Scientist: The target is a four helix bundle protein from Polyangium.

Target sequence: MAGDAAGVAEQIERKDSDLARQLRRAMHSVALNTAEGAGNVAGHKRQRYQSALGSACEVLACIQVAQAMRYIGGVDARVLERMDHVIATLGRLVYRRTS

Starting minibinder: SEEEEEAKEVVSALRSTILRLSPVAGGVKNAFKIAKRLLRYFEKKGSKSRRVKRFLRLIMKIASKSKNPEEFRKAYNKHEDEIEELER

This is the structural model for those sequences.
Amino acid sequence: MAGDAAGVAEQIERKDSDLARQLRRAMHSVALNTAEGAGNVAGHKRQRYQSALGSACEVLACIQVAQAMRYIGGVDARVLERMDHVIATLGRLVYRRTS
Amino acid sequence: SEEEEEAKEVVSALRSTILRLSPVAGGVKNAFKIAKRLLRYFEKKGSKSRRVKRFLRLIMKIASKSKNPEEFRKAYNKHEDEIEELER
């Protein structure tokens, strides 16, 4: 699906397997660190969400690189917007007392 | 050339992501890690990506010298002319 980051990775793989591998690794890291943050006691939550944030930004960067390199031509702008929302949400979880 | 335009577009996209991330807690460290990983990718692709590699090396340099978002932004601004040239 064009609205799915996993589908984007599959499209990229047809042109550049190294970039697709990097994207998939980052996607798995987001999922793992977010799940561990949600399930951990307070002392480890921030560290896990901070790792998830970095990986989420790496996902966005890989997609943007693929777009600029013309490896993918059909990425829905909503996929990028959804990644922006995920990044913003994770940023809030990392620094939730910011005013 | 089309390859040159692609490289400029990559720099523009990465600049946007880096600036978005850098003011967030832990963002300077994340900016360094992302730049390092992407630089490794582009080094494997060869010389066609000189603009991108130069940009990524500059981000890594700035991030490595910055203890916090304020320092990162200040150092980034010192290099703004060079960064604009890489994007242009």
């Amino acid at each position: 699906m064009a609205g799915d980051a996993a589908g984007v990775a599959e499209q990229i793989e047809r042109k550049d397997s190294d970039l697709a591998r990097q994207l998939r690794r980052a996607m798995h890291s987001v999922a793992l660190n977010t799940a561990e943050g949600a399930g951990n006691v307070a002392g480890h939550k921030r560290q896990r969400y901070q790792s998830a944030l970095g990986s989420a930004c790496e996902v966005l960067a890989c997609i943007q690189v693929a777009q600029a390199m013309r490896y993918i031509g059909g990425v829905d702008a909503r996929v990028l917007e959804r990644m922006d929302h995920v990044i913003a949400t994770l940023g809030r979880l990392v620094y939730r007392r910011t005013s | 050339s089309e390859e040159e335009e692609e490289a400029k577009e990559v720099v523009s996209a990465l600049r946007s992501t880096i600036l978005r991330l850098s003011p967030v807690a832990g963002g300077v460290k994340n900016a360094f890690k992302i730049a390092k990983r992407l630089l490794r990718y582009f080094e494997k692709k060869g010389s066609k990506s000189r603009r991108v590699k130069r940009f990524l090396r500059l981000i890594m340099k700035i991030a490595s010298k910055s203890k916090n978002p304020e320092e990162f932004r200040k150092a980034y601004n010192k290099h703004e002319d060079e960064i604009e040239e890489l994007e242009r």

All structures and binding effects here are computed predictions, not measurements.

The first mutation is Lys45→Gly. This lysine in the binder's second helix forms a salt bridge with target Asp16, rests against Met69 and hydrogen-bonds to Tyr71. Does the variant outperform the starting design?

Colleague: No, it is predicted to underperform, so lysine stays. Glycine makes no stable contact with the target, and its flexibility may also loosen the helix.

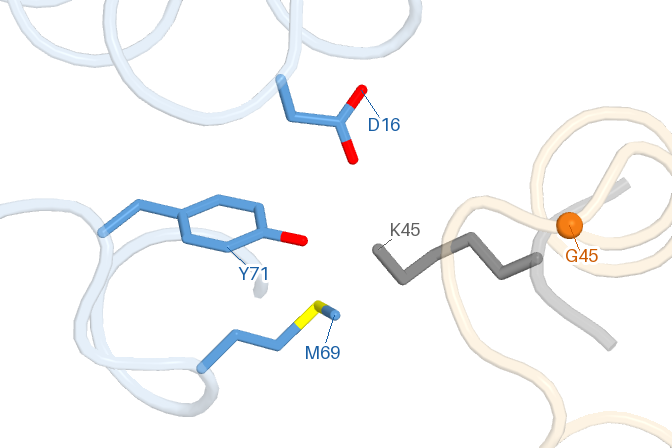
Lys45→Gly near target Asp16, Met69 and Tyr71, with the old side chain in gray, the new in orange and target residues in blue. Only one of the repeated predictions is pictured each time, with dashes for its possible hydrogen bonds; a bond that most other predictions lack is treated as absent in the text.

Scientist: Glu6, in the binder's first helix, lies against target Met69 and Arg70. Is Glu6→Gln a gain or a loss?

Colleague: A predicted gain, and it becomes the running best. Glutamine keeps those contacts and adds target Ala68. A neutral amide of similar size may sit more comfortably by these nonpolar side chains.

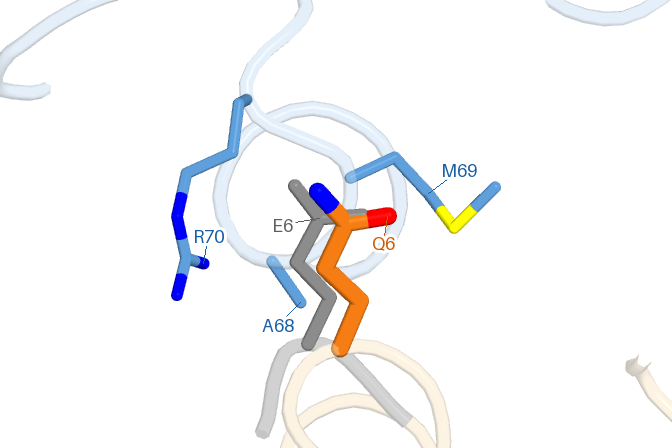
Glu6→Gln beside target Ala68, Met69 and Arg70.

Scientist: Asn30, in the binder's second helix, hydrogen-bonds to the backbone of target Gln50 and touches Gly54. Asn30→Ser: good idea or bad?

Colleague: Neither, really. Predicted binding holds steady, and asparagine stays. Serine only grazes those residues, which suggests the hydrogen bond contributes little.

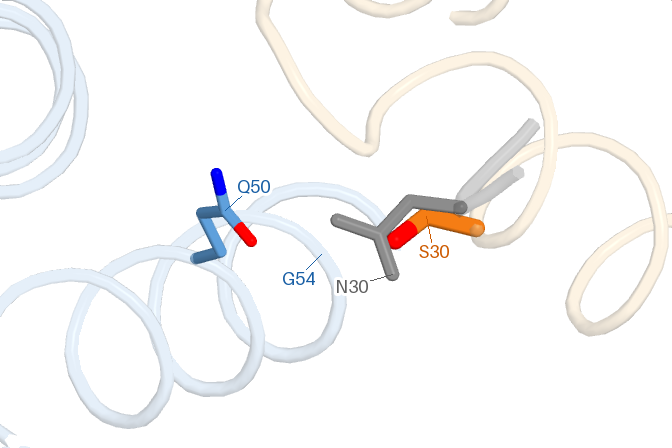
Asn30→Ser beside target Gln50 and Gly54.

Scientist: Further along that helix, Arg37 forms a salt bridge with target Glu58 but lies against the like-charged Arg25. Should I worry that Arg37→Phe might wreck binding?

Colleague: Yes, binding is predicted to worsen sharply. The ring meets target Gln22 and Cys62, but the salt bridge is gone and contacts shift along the binder's first helix. The charge pair probably matters more than relieving the repulsion.

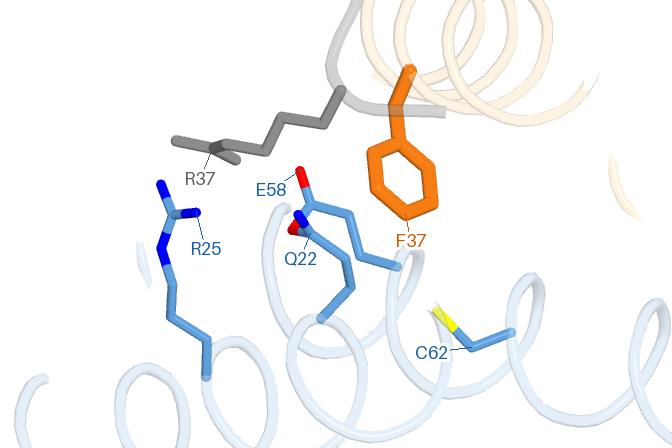
Arg37→Phe among target Gln22, Arg25, Glu58 and Cys62.

Scientist: Val10, in the binder's first helix, sits against target Ala68 and Met69. Does Val10→Ala cost us anything?

Colleague: No predicted cost, but no gain, so valine stays. Alanine just brushes target Ala68. Binder Phe42 takes over from Lys45 against target Met69, and that rearrangement may compensate.

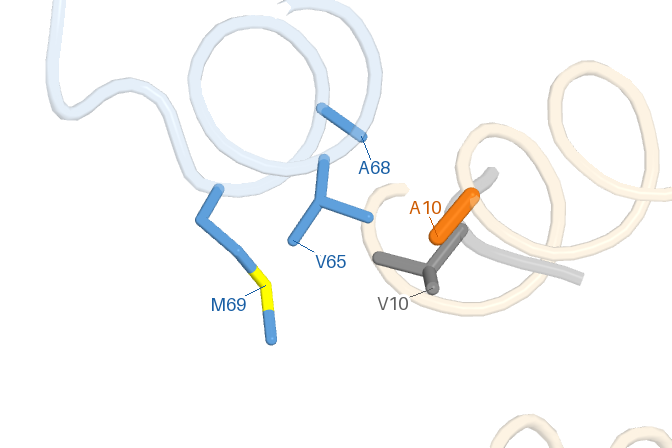
Val10→Ala near target Val65, Ala68 and Met69.

Scientist: Ala25, in a binder loop, skims target Arg46, Gln50, Val94 and Tyr95. Does Ala25→Asn outperform the running best?

Colleague: No, they are predicted to perform alike, and alanine remains. Asparagine hydrogen-bonds to target Gln50 through its own backbone, so the new side chain seems to add little.

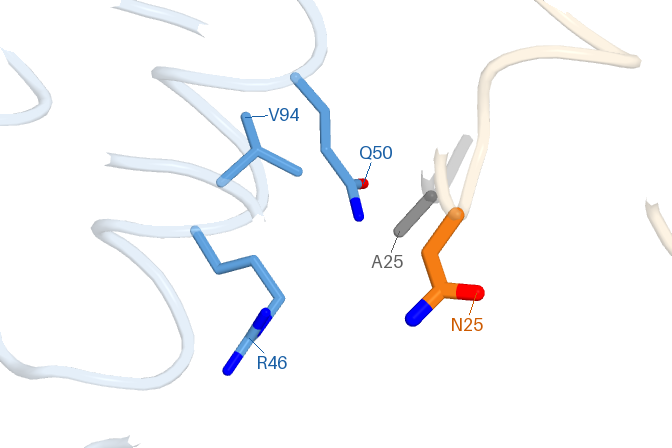
Ala25→Asn near target Arg46, Gln50 and Val94.

Scientist: Glu9, in the binder's first helix, makes a salt bridge with target Arg70. Would you call Glu9→Asn a gain or a loss?

Colleague: A loss, going by the prediction. Asparagine has only a faint contact with target Ala68. Being shorter and uncharged, it cannot replace the salt bridge, which likely explains the drop.

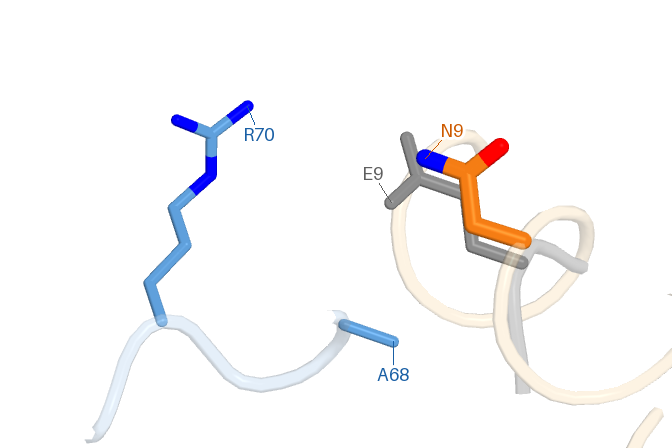
Glu9→Asn beside target Ala68 and Arg70.

Scientist: Back to binder Arg37, paired with target Glu58 and close to Arg25. Is Arg37→Leu a good idea?

Colleague: A bad one; predicted binding drops steeply. Leucine touches target Gln22 and Glu58 but offers the carboxylate no countercharge. As with phenylalanine, nonpolar contact seems a poor substitute.

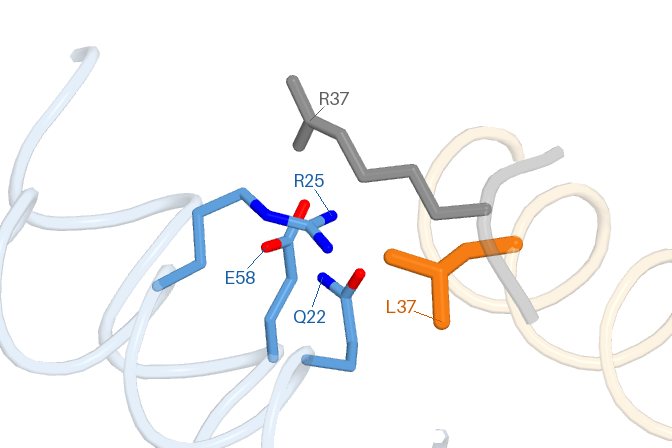
Arg37→Leu near target Gln22, Arg25 and Glu58.

Scientist: The binder's Gln6 lies along target Ala68, Met69 and Arg70. I'm worried about Gln6→Tyr. Should I be?

Colleague: Yes, binding is expected to weaken, so glutamine stays. Tyrosine keeps target Met69 and Arg70 but loses Ala68, and binder Lys45 slips off target Met69. A rigid ring may follow this surface less well than a slim, flexible chain.

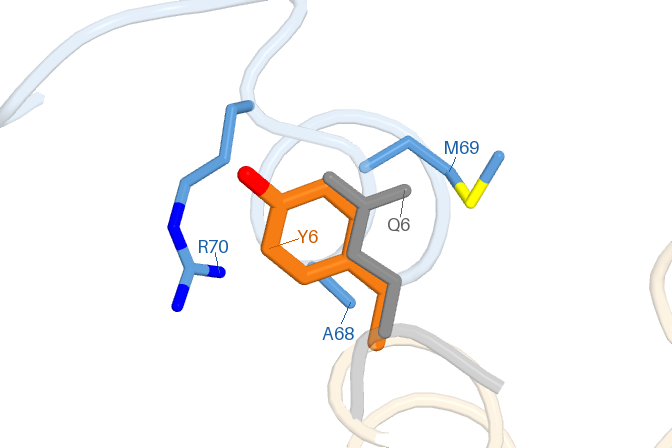
Gln6→Tyr beside target Ala68, Met69 and Arg70.

Scientist: Phe42, in the binder's second helix, leans on target Val65. Does Phe42→Val cost anything?

Colleague: Yes, a great deal of predicted binding. Valine has no lasting target contact, and binder Gln6 loses target Met69. The ring probably fills hydrophobic space that valine cannot reach.

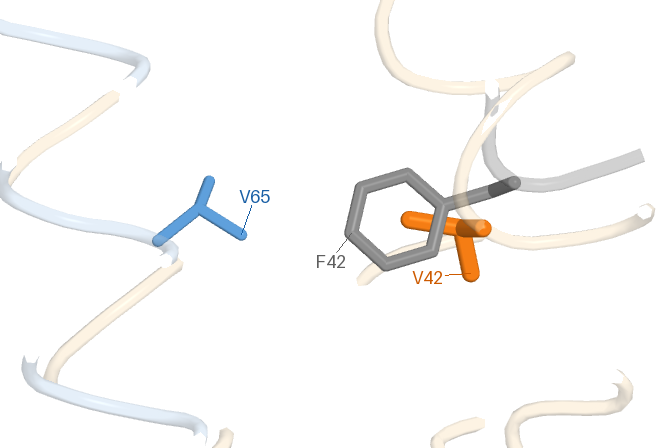
Phe42→Val near target Val65.

Scientist: Take binder Glu9 again, with its salt bridge to target Arg70. Does Glu9→Tyr beat the running best?

Colleague: No, it is predicted to fall far short. Tyrosine settles against target Ala68, the salt bridge disappears, and binder Gln6 also loses target Arg70. With both neutral replacements faring worse, the negative charge looks important.

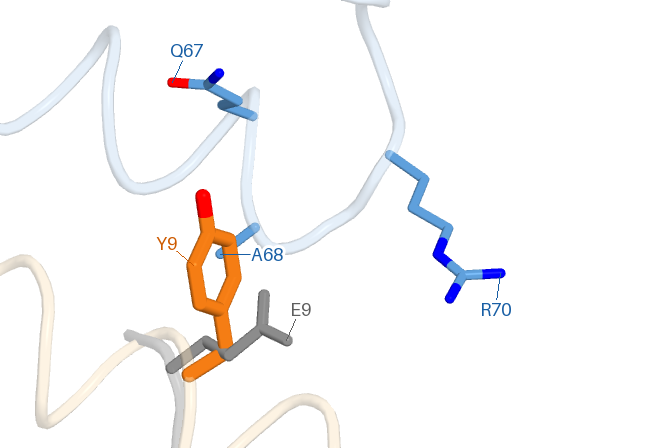
Glu9→Tyr near target Gln67, Ala68 and Arg70.

Scientist: What about Arg37→Lys, where the binder's arginine pairs with target Glu58 and touches Arg25? Gain or loss?

Colleague: A predicted loss, though milder than with phenylalanine or leucine, so arginine stays. Lysine keeps the salt bridge but no longer touches target Arg25. Charge seems to be only part of the job, with arginine's reach and flat tip perhaps supplying the rest.

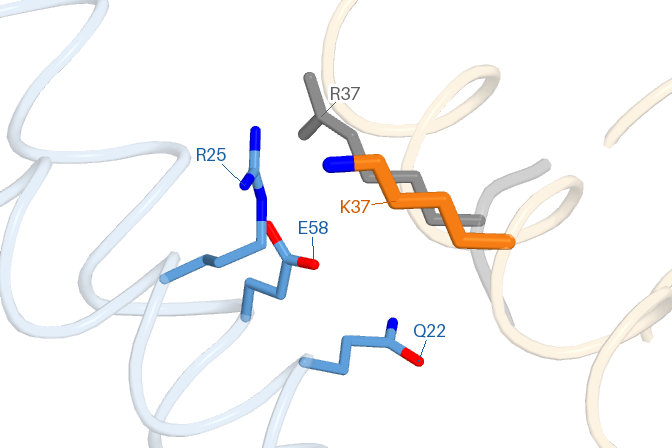
Arg37→Lys near target Gln22, Arg25 and Glu58.

Scientist: Leu38, in the binder's second helix, makes only light contact with target Gln22 and Ala61. Leu38→Val: good idea or bad?

Colleague: Bad; modelled binding falls sharply. Valine merely grazes target Val65, while binder Thr17, Arg20 and Leu21 lose their respective contacts with target Cys57, Ile87 and Leu53. A shorter, beta-branched side chain may leave a gap and unsettle how the helices sit.

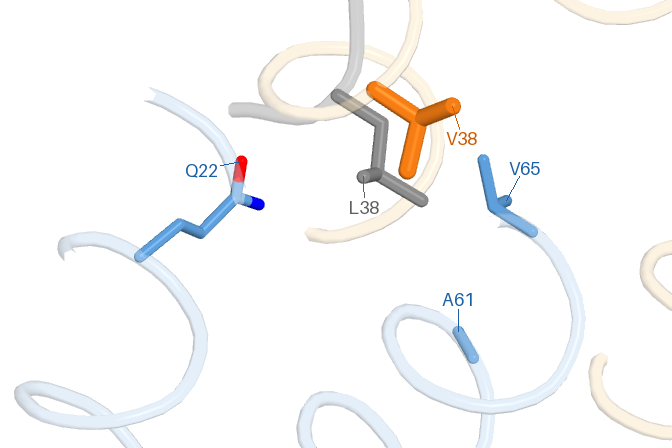
Leu38→Val near target Gln22, Ala61 and Val65.

Scientist: The binder's loop residue Ala25 lightly touches target Arg46, Gln50, Val94 and Tyr95. Should I fear that Ala25→Met hurts binding?

Colleague: No, it is predicted to leave binding about the same, and alanine is kept. Methionine reaches target Leu53, but the binder's first helix loses contacts with target Cys57, Arg70 and Ile87. Those effects may cancel.

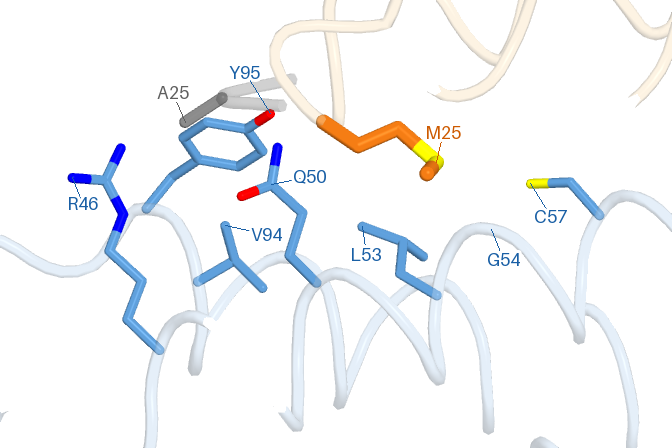
Ala25→Met among target Arg46, Gln50, Leu53, Gly54, Cys57, Val94 and Tyr95.

Scientist: Binder Asn30 has its hydrogen bond to the backbone of target Gln50 and its contact with Gly54. Does Asn30→Glu cost us anything?

Colleague: No, it gains predicted binding and becomes the running best, alongside Gln6. Glutamate lies against target Gln50 and Gly54 without the hydrogen bond, which serine also suggested is dispensable. Its length or better helix propensity may help, but the contacts don't clearly explain the gain.

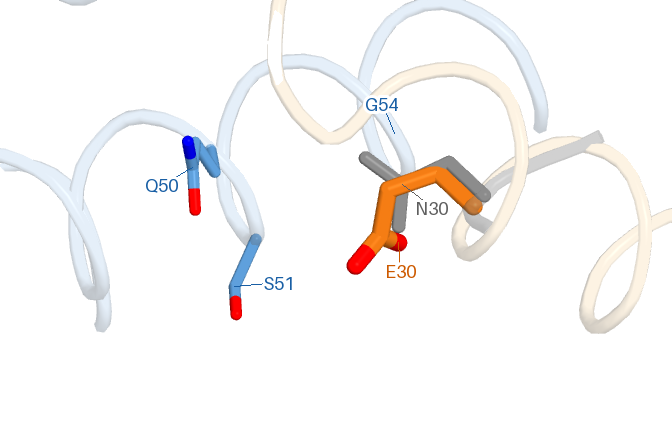
Asn30→Glu near target Gln50, Ser51 and Gly54.

Scientist: Binder Leu38 still only brushes target Gln22 and Ala61. Does Leu38→Tyr outperform the running best?

Colleague: No, it is predicted to do far worse. Tyrosine contacts target Leu19, Glu58 and Val65 and hydrogen-bonds to Glu58. However, binder Arg20 loses target Ile87 and its hydrogen bond to the Asp84 backbone, and binder Glu30 loses target Gly54. Accommodating the hydroxyl may pull the binder out of position.

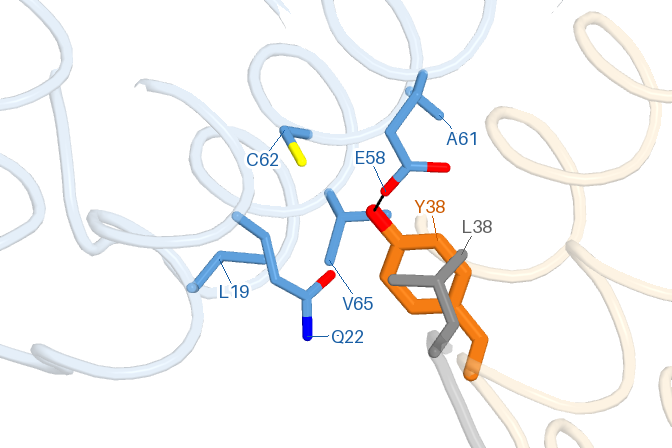
Leu38→Tyr among target Leu19, Gln22, Glu58, Ala61, Cys62 and Val65.

Scientist: And Leu38→Phe, replacing that same leucine near target Gln22 and Ala61? A gain or a loss?

Colleague: A predicted gain, making it the running best. The ring nestles against target Gln22, Ala61, Cys62 and Val65. Binder Val10 and Thr17 pick up target Val65 and Ala61 respectively, though binder Ile34 loses target Cys57. Phenylalanine seems to fill a space that leucine and valine underfill, without tyrosine's hydroxyl to accommodate.

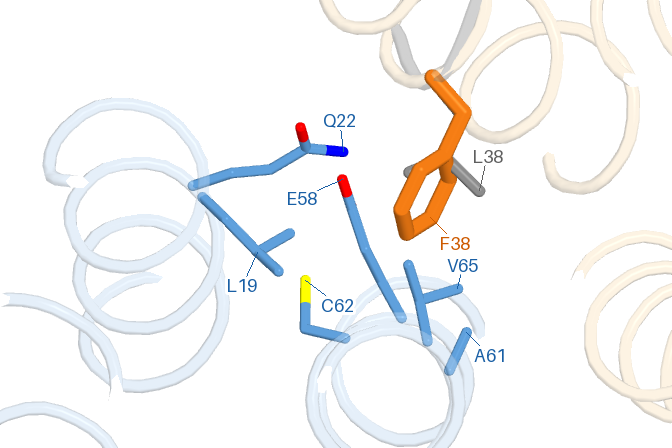
Leu38→Phe among target Leu19, Gln22, Glu58, Ala61, Cys62 and Val65.

Scientist: Which design is best overall?

Colleague: The one carrying Glu6→Gln/Asn30→Glu/Leu38→Phe. It is predicted to bind far better than the start, with a confidently modelled interface.

Final sequence: SEEEEQAKEVVSALRSTILRLSPVAGGVKEAFKIAKRFLRYFEKKGSKSRRVKRFLRLIMKIASKSKNPEEFRKAYNKHEDEIEELER

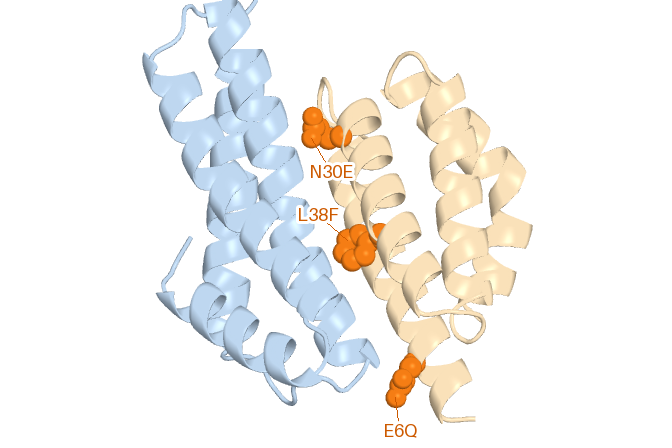
The final complex, with the target in pale blue, the binder in pale orange and side chains that differ from the start as orange spheres.

Scientist: So what does this target want from a binder?

Colleague: The predictions favor hydrophobic cover for the target's Ala61, Cys62, Val65 and Met69, with phenylalanine at binder positions 38 and 42. Around that patch they favor complementary charges: binder Glu9 against target Arg70, binder Arg37 against target Glu58, and binder Lys45 against target Asp16. Glutamine does best at binder position 6 and glutamate at 30, while 10 and 25 tolerate the mutations tried.

Binder Arg20, Tyr41 and Lys44 also meet target Asp84, Asp16 and Asp18 respectively, but no variant tests them.

The predictions argue against giving up those salt bridges at binder positions 9, 37 and 45, shrinking 38 or 42 to valine, and putting tyrosine at 6, 9 or 38. New contacts at one position can come at the expense of the fit elsewhere.